Client: What surface of the target does this binder cover?

Consultant: It covers a largely helical face of a DUF6630 domain-containing protein from Alloprevotella, where acidic side chains mingle with aromatic ones. All the structures and binding effects here are computed rather than measured, and may be mistaken.

Client: The target sequence is: MKFESNTDWINFAKEQTHNDKTVMDEVNACAQSPKTFISEKALQMKSTAFRNDYISLAEDMTNASDQEAFIQCLQYLLEDADYLAFVDKHAGVEAFCWRINEQKAVKQRGLRISSKNLTLGADAMQWVAEINALWKPEGLQLVFLEEGPAQFYTIAARD

The starting design, a 63-residue minibinder, is: KKSRPILHLERLLRKMRKHLADAIEKAKRGDPGGEEELEERIFEVYMVKEQLKAAEEREAAAQ

Here is the predicted structure of the unmutated complex.
Amino acid sequence: MKFESNTDWINFAKEQTHNDKTVMDEVNACAQSPKTFISEKALQMKSTAFRNDYISLAEDMTNASDQEAFIQCLQYLLEDADYLAFVDKHAGVEAFCWRINEQKAVKQRGLRISSKNLTLGADAMQWVAEINALWKPEGLQLVFLEEGPAQFYTIAARD
Amino acid sequence: KKSRPILHLERLLRKMRKHLADAIEKAKRGDPGGEEELEERIFEVYMVKEQLKAAEEREAAAQ
């Protein structure tokens, strides 16, 4: 899934978070000045692990467009709050299921996917398709988002 | 200087350890479902540690 404008990404975030004020305040602040926001966010992080990841993002965005910096930061903000997941491309089916199950949209519906329901030798593309078939009656759909961090799939559980 | 994939997994591990700490407190209070949540959080921390170890080994082998 990809969007053509910052407005479309902001609307996605609003829908995905059900207008969570804390997250949306940061998304809107980031949209105004993405590269500055990322650098200031990094400086405010108390956790060294979070700070180092945001510092690395800021470094990668030095020569990126403002739009690319915004999209990257928006995905970090949503993942921080469990509104989407970055799934390591090397993850096995157990880790994949766990990352899907941690999303708020999944937990709030009381849904859970077990690796026993999936084809064990498959990949993330097949697992997403299998889960979507199972969750169609529940009104929940997994989508891949583009422009996320390298070596990870970015997967959002959408209403 | 660590790669972004390693930094990302370290951030995830920190987040999951926080979730585990919260689950321990819920289980101590006797909250309904607290023991099942605690088991899930323990397994999740284990999985992230294994992912981080594997990613570190992959990058070391590539040097």
């Amino acid at each position: 899934m990809k969007f053509e404008s910052n407005t479309d990404w902001i609307n996605f975030a609003k829908e995905q978070t059900h207008n969570d004020k804390t997250v949306m305040d940061e998304v809107n602040a980031c949209a105004q000045s993405p590269k500055t926001f990322i650098s200031e966010k990094a400086l405010q992080m108390k956790s060294t692990a979070f700070r180092n990841d945001y510092i690395s993002l800021a470094e990668d965005m030095t020569n990126a467009s403002d739009q690319e910096a915004f999209i990257q930061c928006l995905q970090y903000l949503l993942e921080d709050a469990d509104y989407l997941a970055f799934v390591d491309k090397h993850a096995g089916v157990e880790a994949f299921c766990w990352r899907i199950n941690e999303q708020k949209a999944v937990k709030q519906r009381g849904l859970r996917i077990s690796s026993k329901n999936l084809t064990l030798g498959a990949d993330a593309m097949q697992w997403v398709a299998e889960i979507n078939a199972l969750w169609k009656p529940e009104g929940l759909q997994l989508v891949f988002l583009e422009e996320g961090p390298a070596q990870f799939y970015t997967i959002a559980a959408r209403d | 200087k660590k790669s972004r994939p390693i930094l990302h997994l370290e951030r995830l591990l920190r987040k999951m350890r926080k979730h585990l700490a919260d689950a321990i407190e819920k289980a101590k209070r006797g909250d309904p479902g607290g023991e099942e949540e605690l088991e899930e959080r323990i397994f999740e921390v284990y999985m992230v540690k294994e992912q981080l170890k594997a990613a570190e080994e992959r990058e070391a082998a590539a040097q």

Each step mutates the baseline, meaning the best design so far. In the binder's second helix, R58 forms a salt bridge with target D88 and rests against target H90. Could R58→N weaken the interaction?

Consultant: Yes, it likely weakens it. No reliable bound arrangement emerges, but asparagine is shorter and uncharged, so it cannot replace the salt bridge.

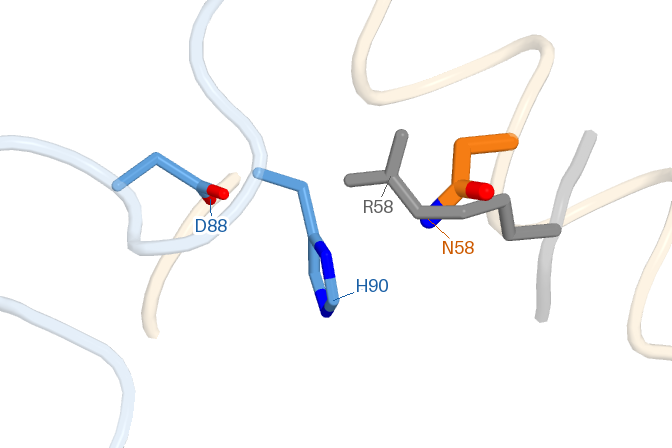
Binder R58→N near target D88 and H90, with the old side chain gray, the new one orange and target residues blue. Here and below, any dashes link polar atoms that lie close in one sampled model; the text follows the consensus of the predictions, so the two can differ.

Client: In the binder's first helix, K15 pairs with target D82 and hydrogen-bonds to the backbone of target E79 and D80. What is your best estimate for K15→H?

Consultant: It weakens binding greatly, by this estimate, and the binder's placement becomes uncertain. Histidine probably lacks the reach and steady positive charge this acidic spot needs.

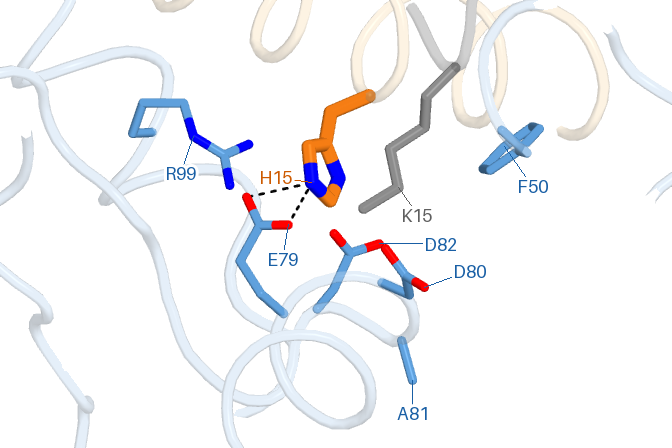
Binder K15→H near target E79, D80 and D82.

Client: Binder R11, in the first helix, lies against target F50, D53 and Y76, with salt bridges to target D53, E79 and D80. Binder R58 meets target D88 and H90. Briefly: R11→Y/R58→H and binding?

Consultant: The pair is predicted to impair it. Binder Y11 touches target F50 and D53 and hydrogen-bonds to target D80, while binder H58 finds no lasting partner. Both positions lose salt bridges, so neither mutation can be blamed alone.

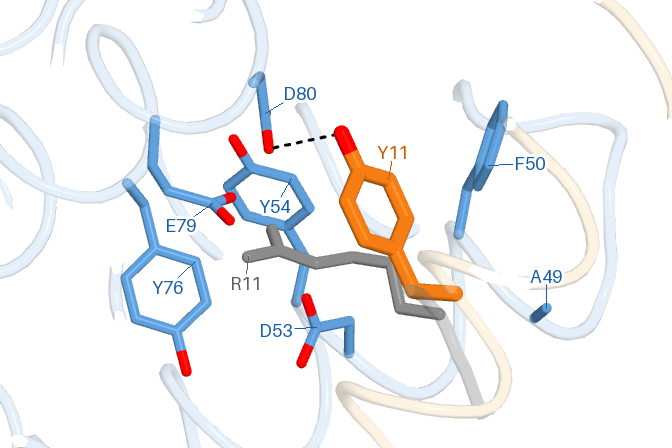
Binder R11→Y near target F50, D53, Y76, E79 and D80.

Client: I'm curious whether K15→F, replacing the lysine that engages target E79, D80 and D82, holds the target more firmly than the baseline does.

Consultant: No, far less firmly, by prediction, with no dependable model of the complex. As with histidine, a ring seems a poor substitute for a flexible, charged hydrogen-bond donor.

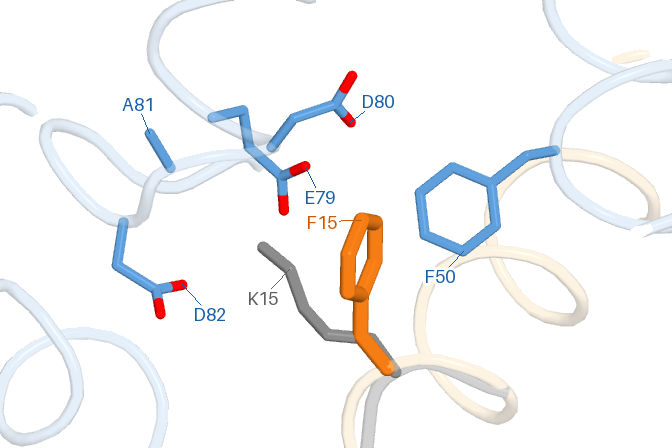
Binder K15→F, laid onto the earlier design's pose, near target F50, E79, D80 and D82.

Client: Binder L9, in the first helix, leans on target F152. Does L9→V hurt binding?

Consultant: Yes, it is expected to hurt. The new contacts are uncertain, but valine may be too short to reach that ring, and it suits helices less well.

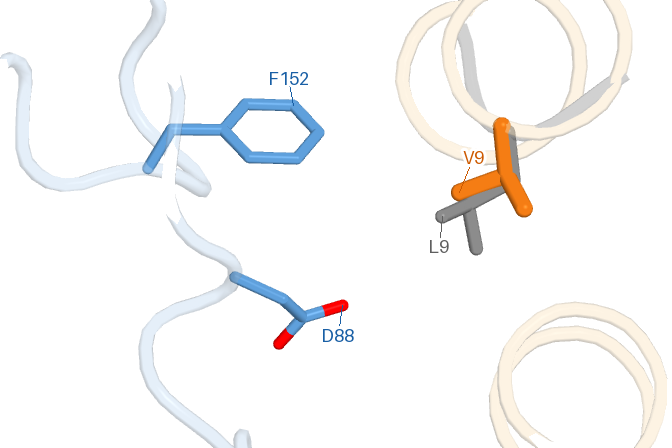
Binder L9→V near target D88 and F152.

Client: Binder K1, in a loop, pairs with target E59. Binder R4, in the first helix, lies along target S56, L57 and D60, with a salt bridge to D60 and a hydrogen bond to target Y76. Is K1→R/R4→A predicted to strengthen or weaken binding?

Consultant: It is predicted to weaken it sharply, leaving no clear binding mode. Losing the arginine's contacts is a plausible cause, though the two mutations are not separated.

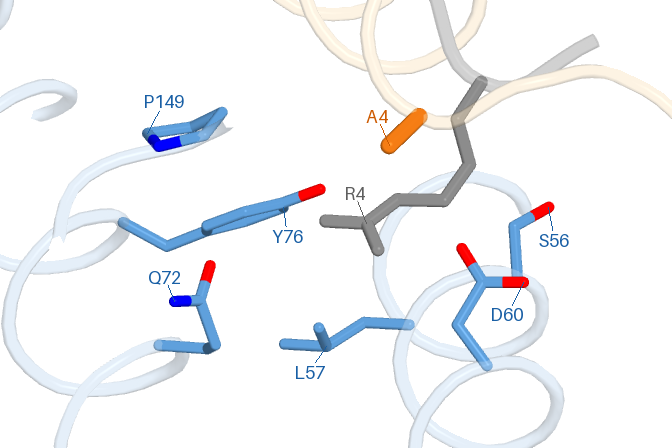
Binder R4→A near target S56, L57, D60 and Y76.

Client: Binder E10, in the first helix, only grazes target A49. Could E10→D weaken the interaction?

Consultant: Unlikely; it should stay similar, so the baseline stands. Aspartate keeps the charge and the marginal contact, which probably contributes little.

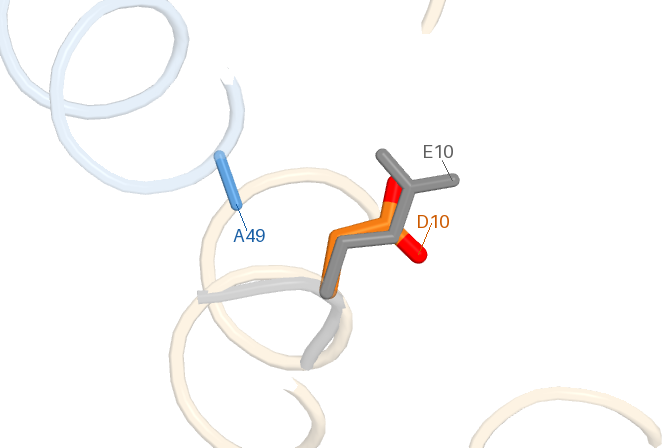
Binder E10→D near target A49.

Client: What is your estimate for R4→Q alone, at the arginine contacting target S56, L57, D60 and Y76?

Consultant: Weaker binding, by this estimate. Glutamine makes only a hydrogen bond to target D60, and binder L7 loses touch with target N52 and D53. Arginine's length and charge both appear useful here.

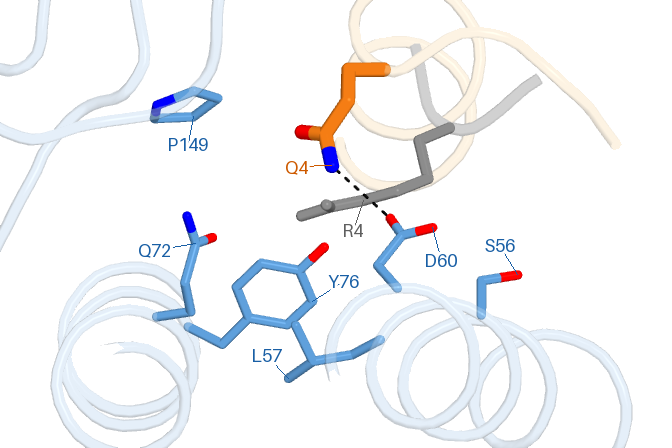
Binder R4→Q near target S56, L57, D60 and Y76.

Client: Binder L12, in the first helix, sits against target W98 and R99. Briefly: L12→F and binding?

Consultant: It impairs predicted binding. Phenylalanine touches the same residues, so the contacts don't explain the loss; its rigid ring may fit less comfortably.

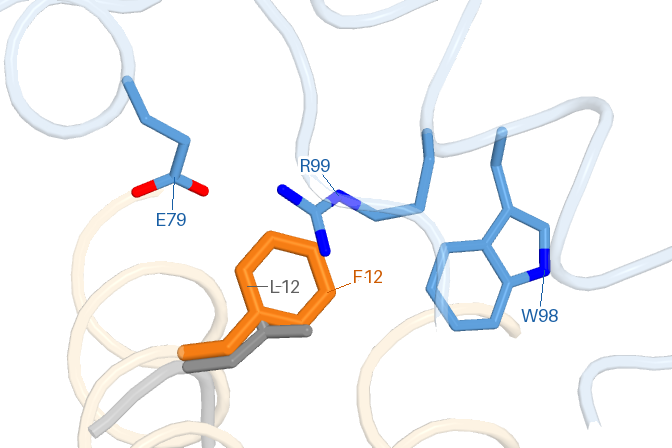
Binder L12→F near target W98 and R99.

Client: Does R58→A, at the contact with target D88 and H90, leave the target bound more firmly?

Consultant: No, much less firmly in the model, and the binder has no trustworthy placement. Together with the asparagine variant, this suggests that the long, positive side chain is an anchor.

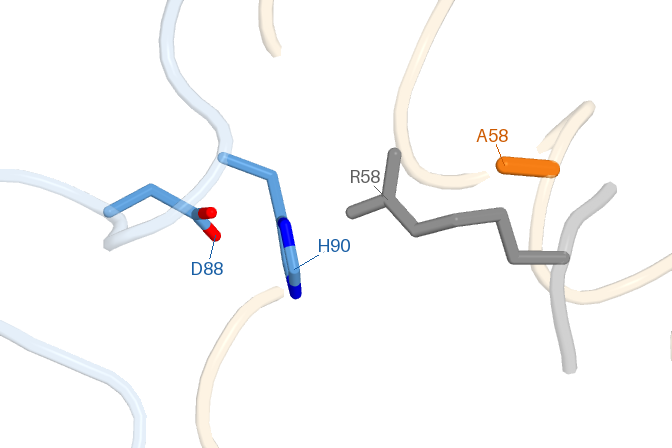
Binder R58→A near target D88 and H90.

Client: Binder R41, in the second helix, forms a salt bridge with target E102 but sits near the positive target K107. Does R41→H hurt binding?

Consultant: No, predicted binding is essentially unchanged, and the mutation is not kept. Histidine just brushes target E102; losing an attraction and a repulsion together may roughly cancel.

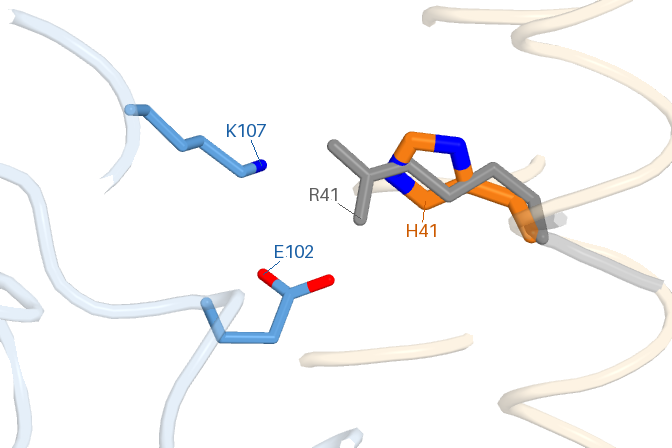
Binder R41→H near target E102 and K107.

Client: Is L12→Y, at the leucine touching target W98 and R99, predicted to strengthen or weaken binding?

Consultant: It is predicted to weaken it. Tyrosine keeps target R99 but loses W98, and binder L9 comes away from target F152. Both aromatic replacements fare worse, suggesting that this site prefers leucine's size and shape.

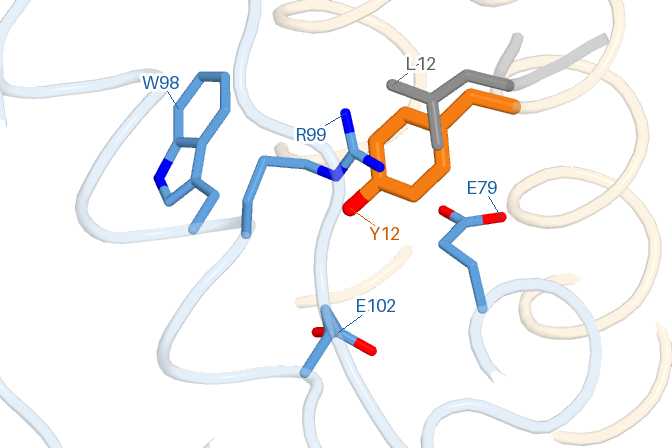
Binder L12→Y near target W98 and R99.

Client: Binder R11 has those salt bridges to target D53, E79 and D80, and also touches target F50 and Y76. Could R11→A weaken the interaction?

Consultant: Unlikely; it should strengthen it greatly, and this becomes the baseline. Alanine still meets target F50 and D53. Binder H8 gains a hydrogen bond to target E79, and binder P5 and K15 reach target F152 and F50 respectively, though some other contacts lapse. Perhaps arginine crowds the site, or burying its charge costs more than its salt bridges repay.

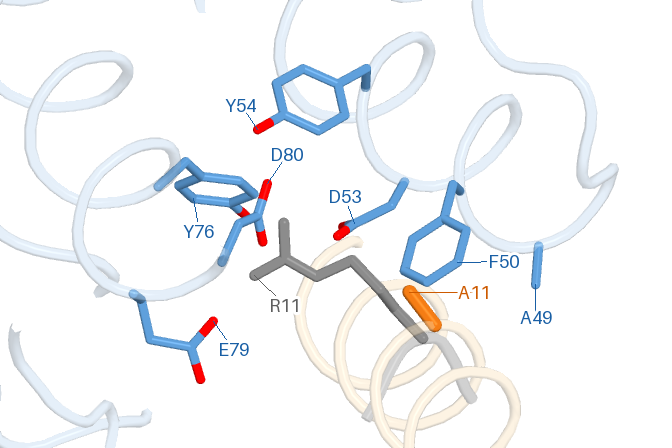
Binder R11→A near target F50, D53, Y76, E79 and D80.

Client: In this baseline, binder R14 in the first helix rests on target A49 and F50. What is your best estimate for R14→E?

Consultant: It preserves binding, by this estimate, and is not carried forward. Glutamate touches the same residues, so charge seems unimportant here.

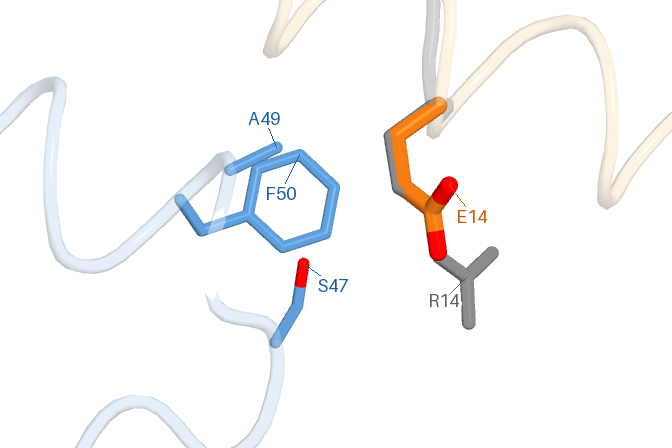
Binder R14→E near target A49 and F50.

Client: Binder K18, in the first helix, has no consistent target contact. Binder E44, in the second, touches target W98 near the like-charged target E102. Briefly: K18→I/E44→D and binding?

Consultant: The pair improves predicted binding, and both join the baseline. Binder I18 settles against target F50, while binder D44 adds a hydrogen bond to target W98, though it remains near target E102. Either the hydrophobic contact or the hydrogen bond could be responsible, or both.

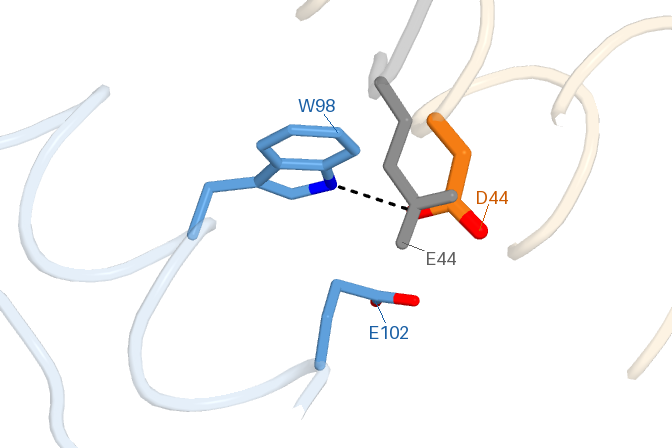
Binder E44→D near target W98 and E102.

Client: Binder V48, in the second helix, also touches target W98. I'm curious whether V48→A holds the target more firmly than the baseline does.

Consultant: Yes, more firmly, by prediction, so it is kept. Alanine still touches target W98, and binder R4, L9 and L12 regain target S56, F152 and W98 respectively. Binder D44 loses its packing against W98 but keeps the hydrogen bond. A smaller, helix-favoring residue may let the binder seat better.

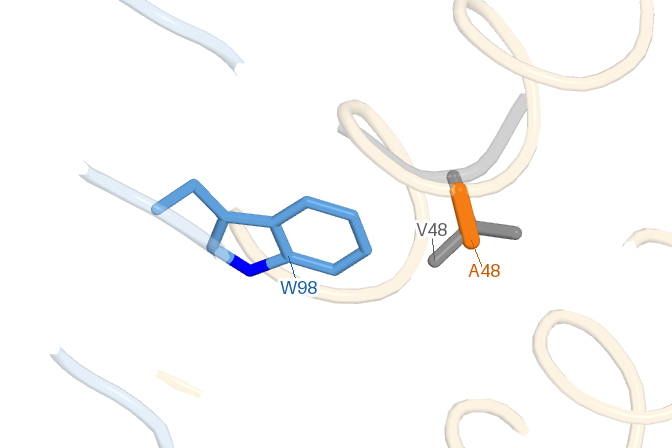
Binder V48→A near target W98.

Client: Which design ranks best overall?

Consultant: The one carrying R11→A/K18→I/E44→D/V48→A, which has a confidently modelled interface and is predicted to bind far better than the start. Its sequence is: KKSRPILHLEALLRKMRIHLADAIEKAKRGDPGGEEELEERIFDVYMAKEQLKAAEEREAAAQ

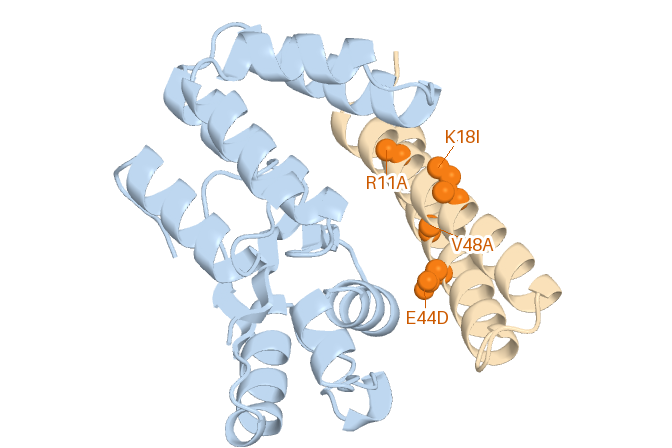
The whole final complex, with the target pale blue, the binder pale orange and side chains that differ from the start as orange spheres.

Client: What does this target want from a binder?

Consultant: The predictions favor long, positive side chains at binder positions 4, 15 and 58, facing target D60, D82 and D88. Yet acidic neighbors don't always call for a positive partner: at position 11, alanine ranks well above arginine.

They also favor nonpolar cover for the target's aromatic rings, with binder L9 on target F152 and binder L12 and a small A48 on target W98. Binder I18 and D44, facing target F50 and W98, are supported only as a pair. Binder H8 and M47 are well engaged too, though no step varies them, while positions 10, 14 and 41 tolerate the mutations tried.

The predictions argue against removing the charge at positions 4, 15 or 58, shortening the leucine at 9, or placing an aromatic ring at 12.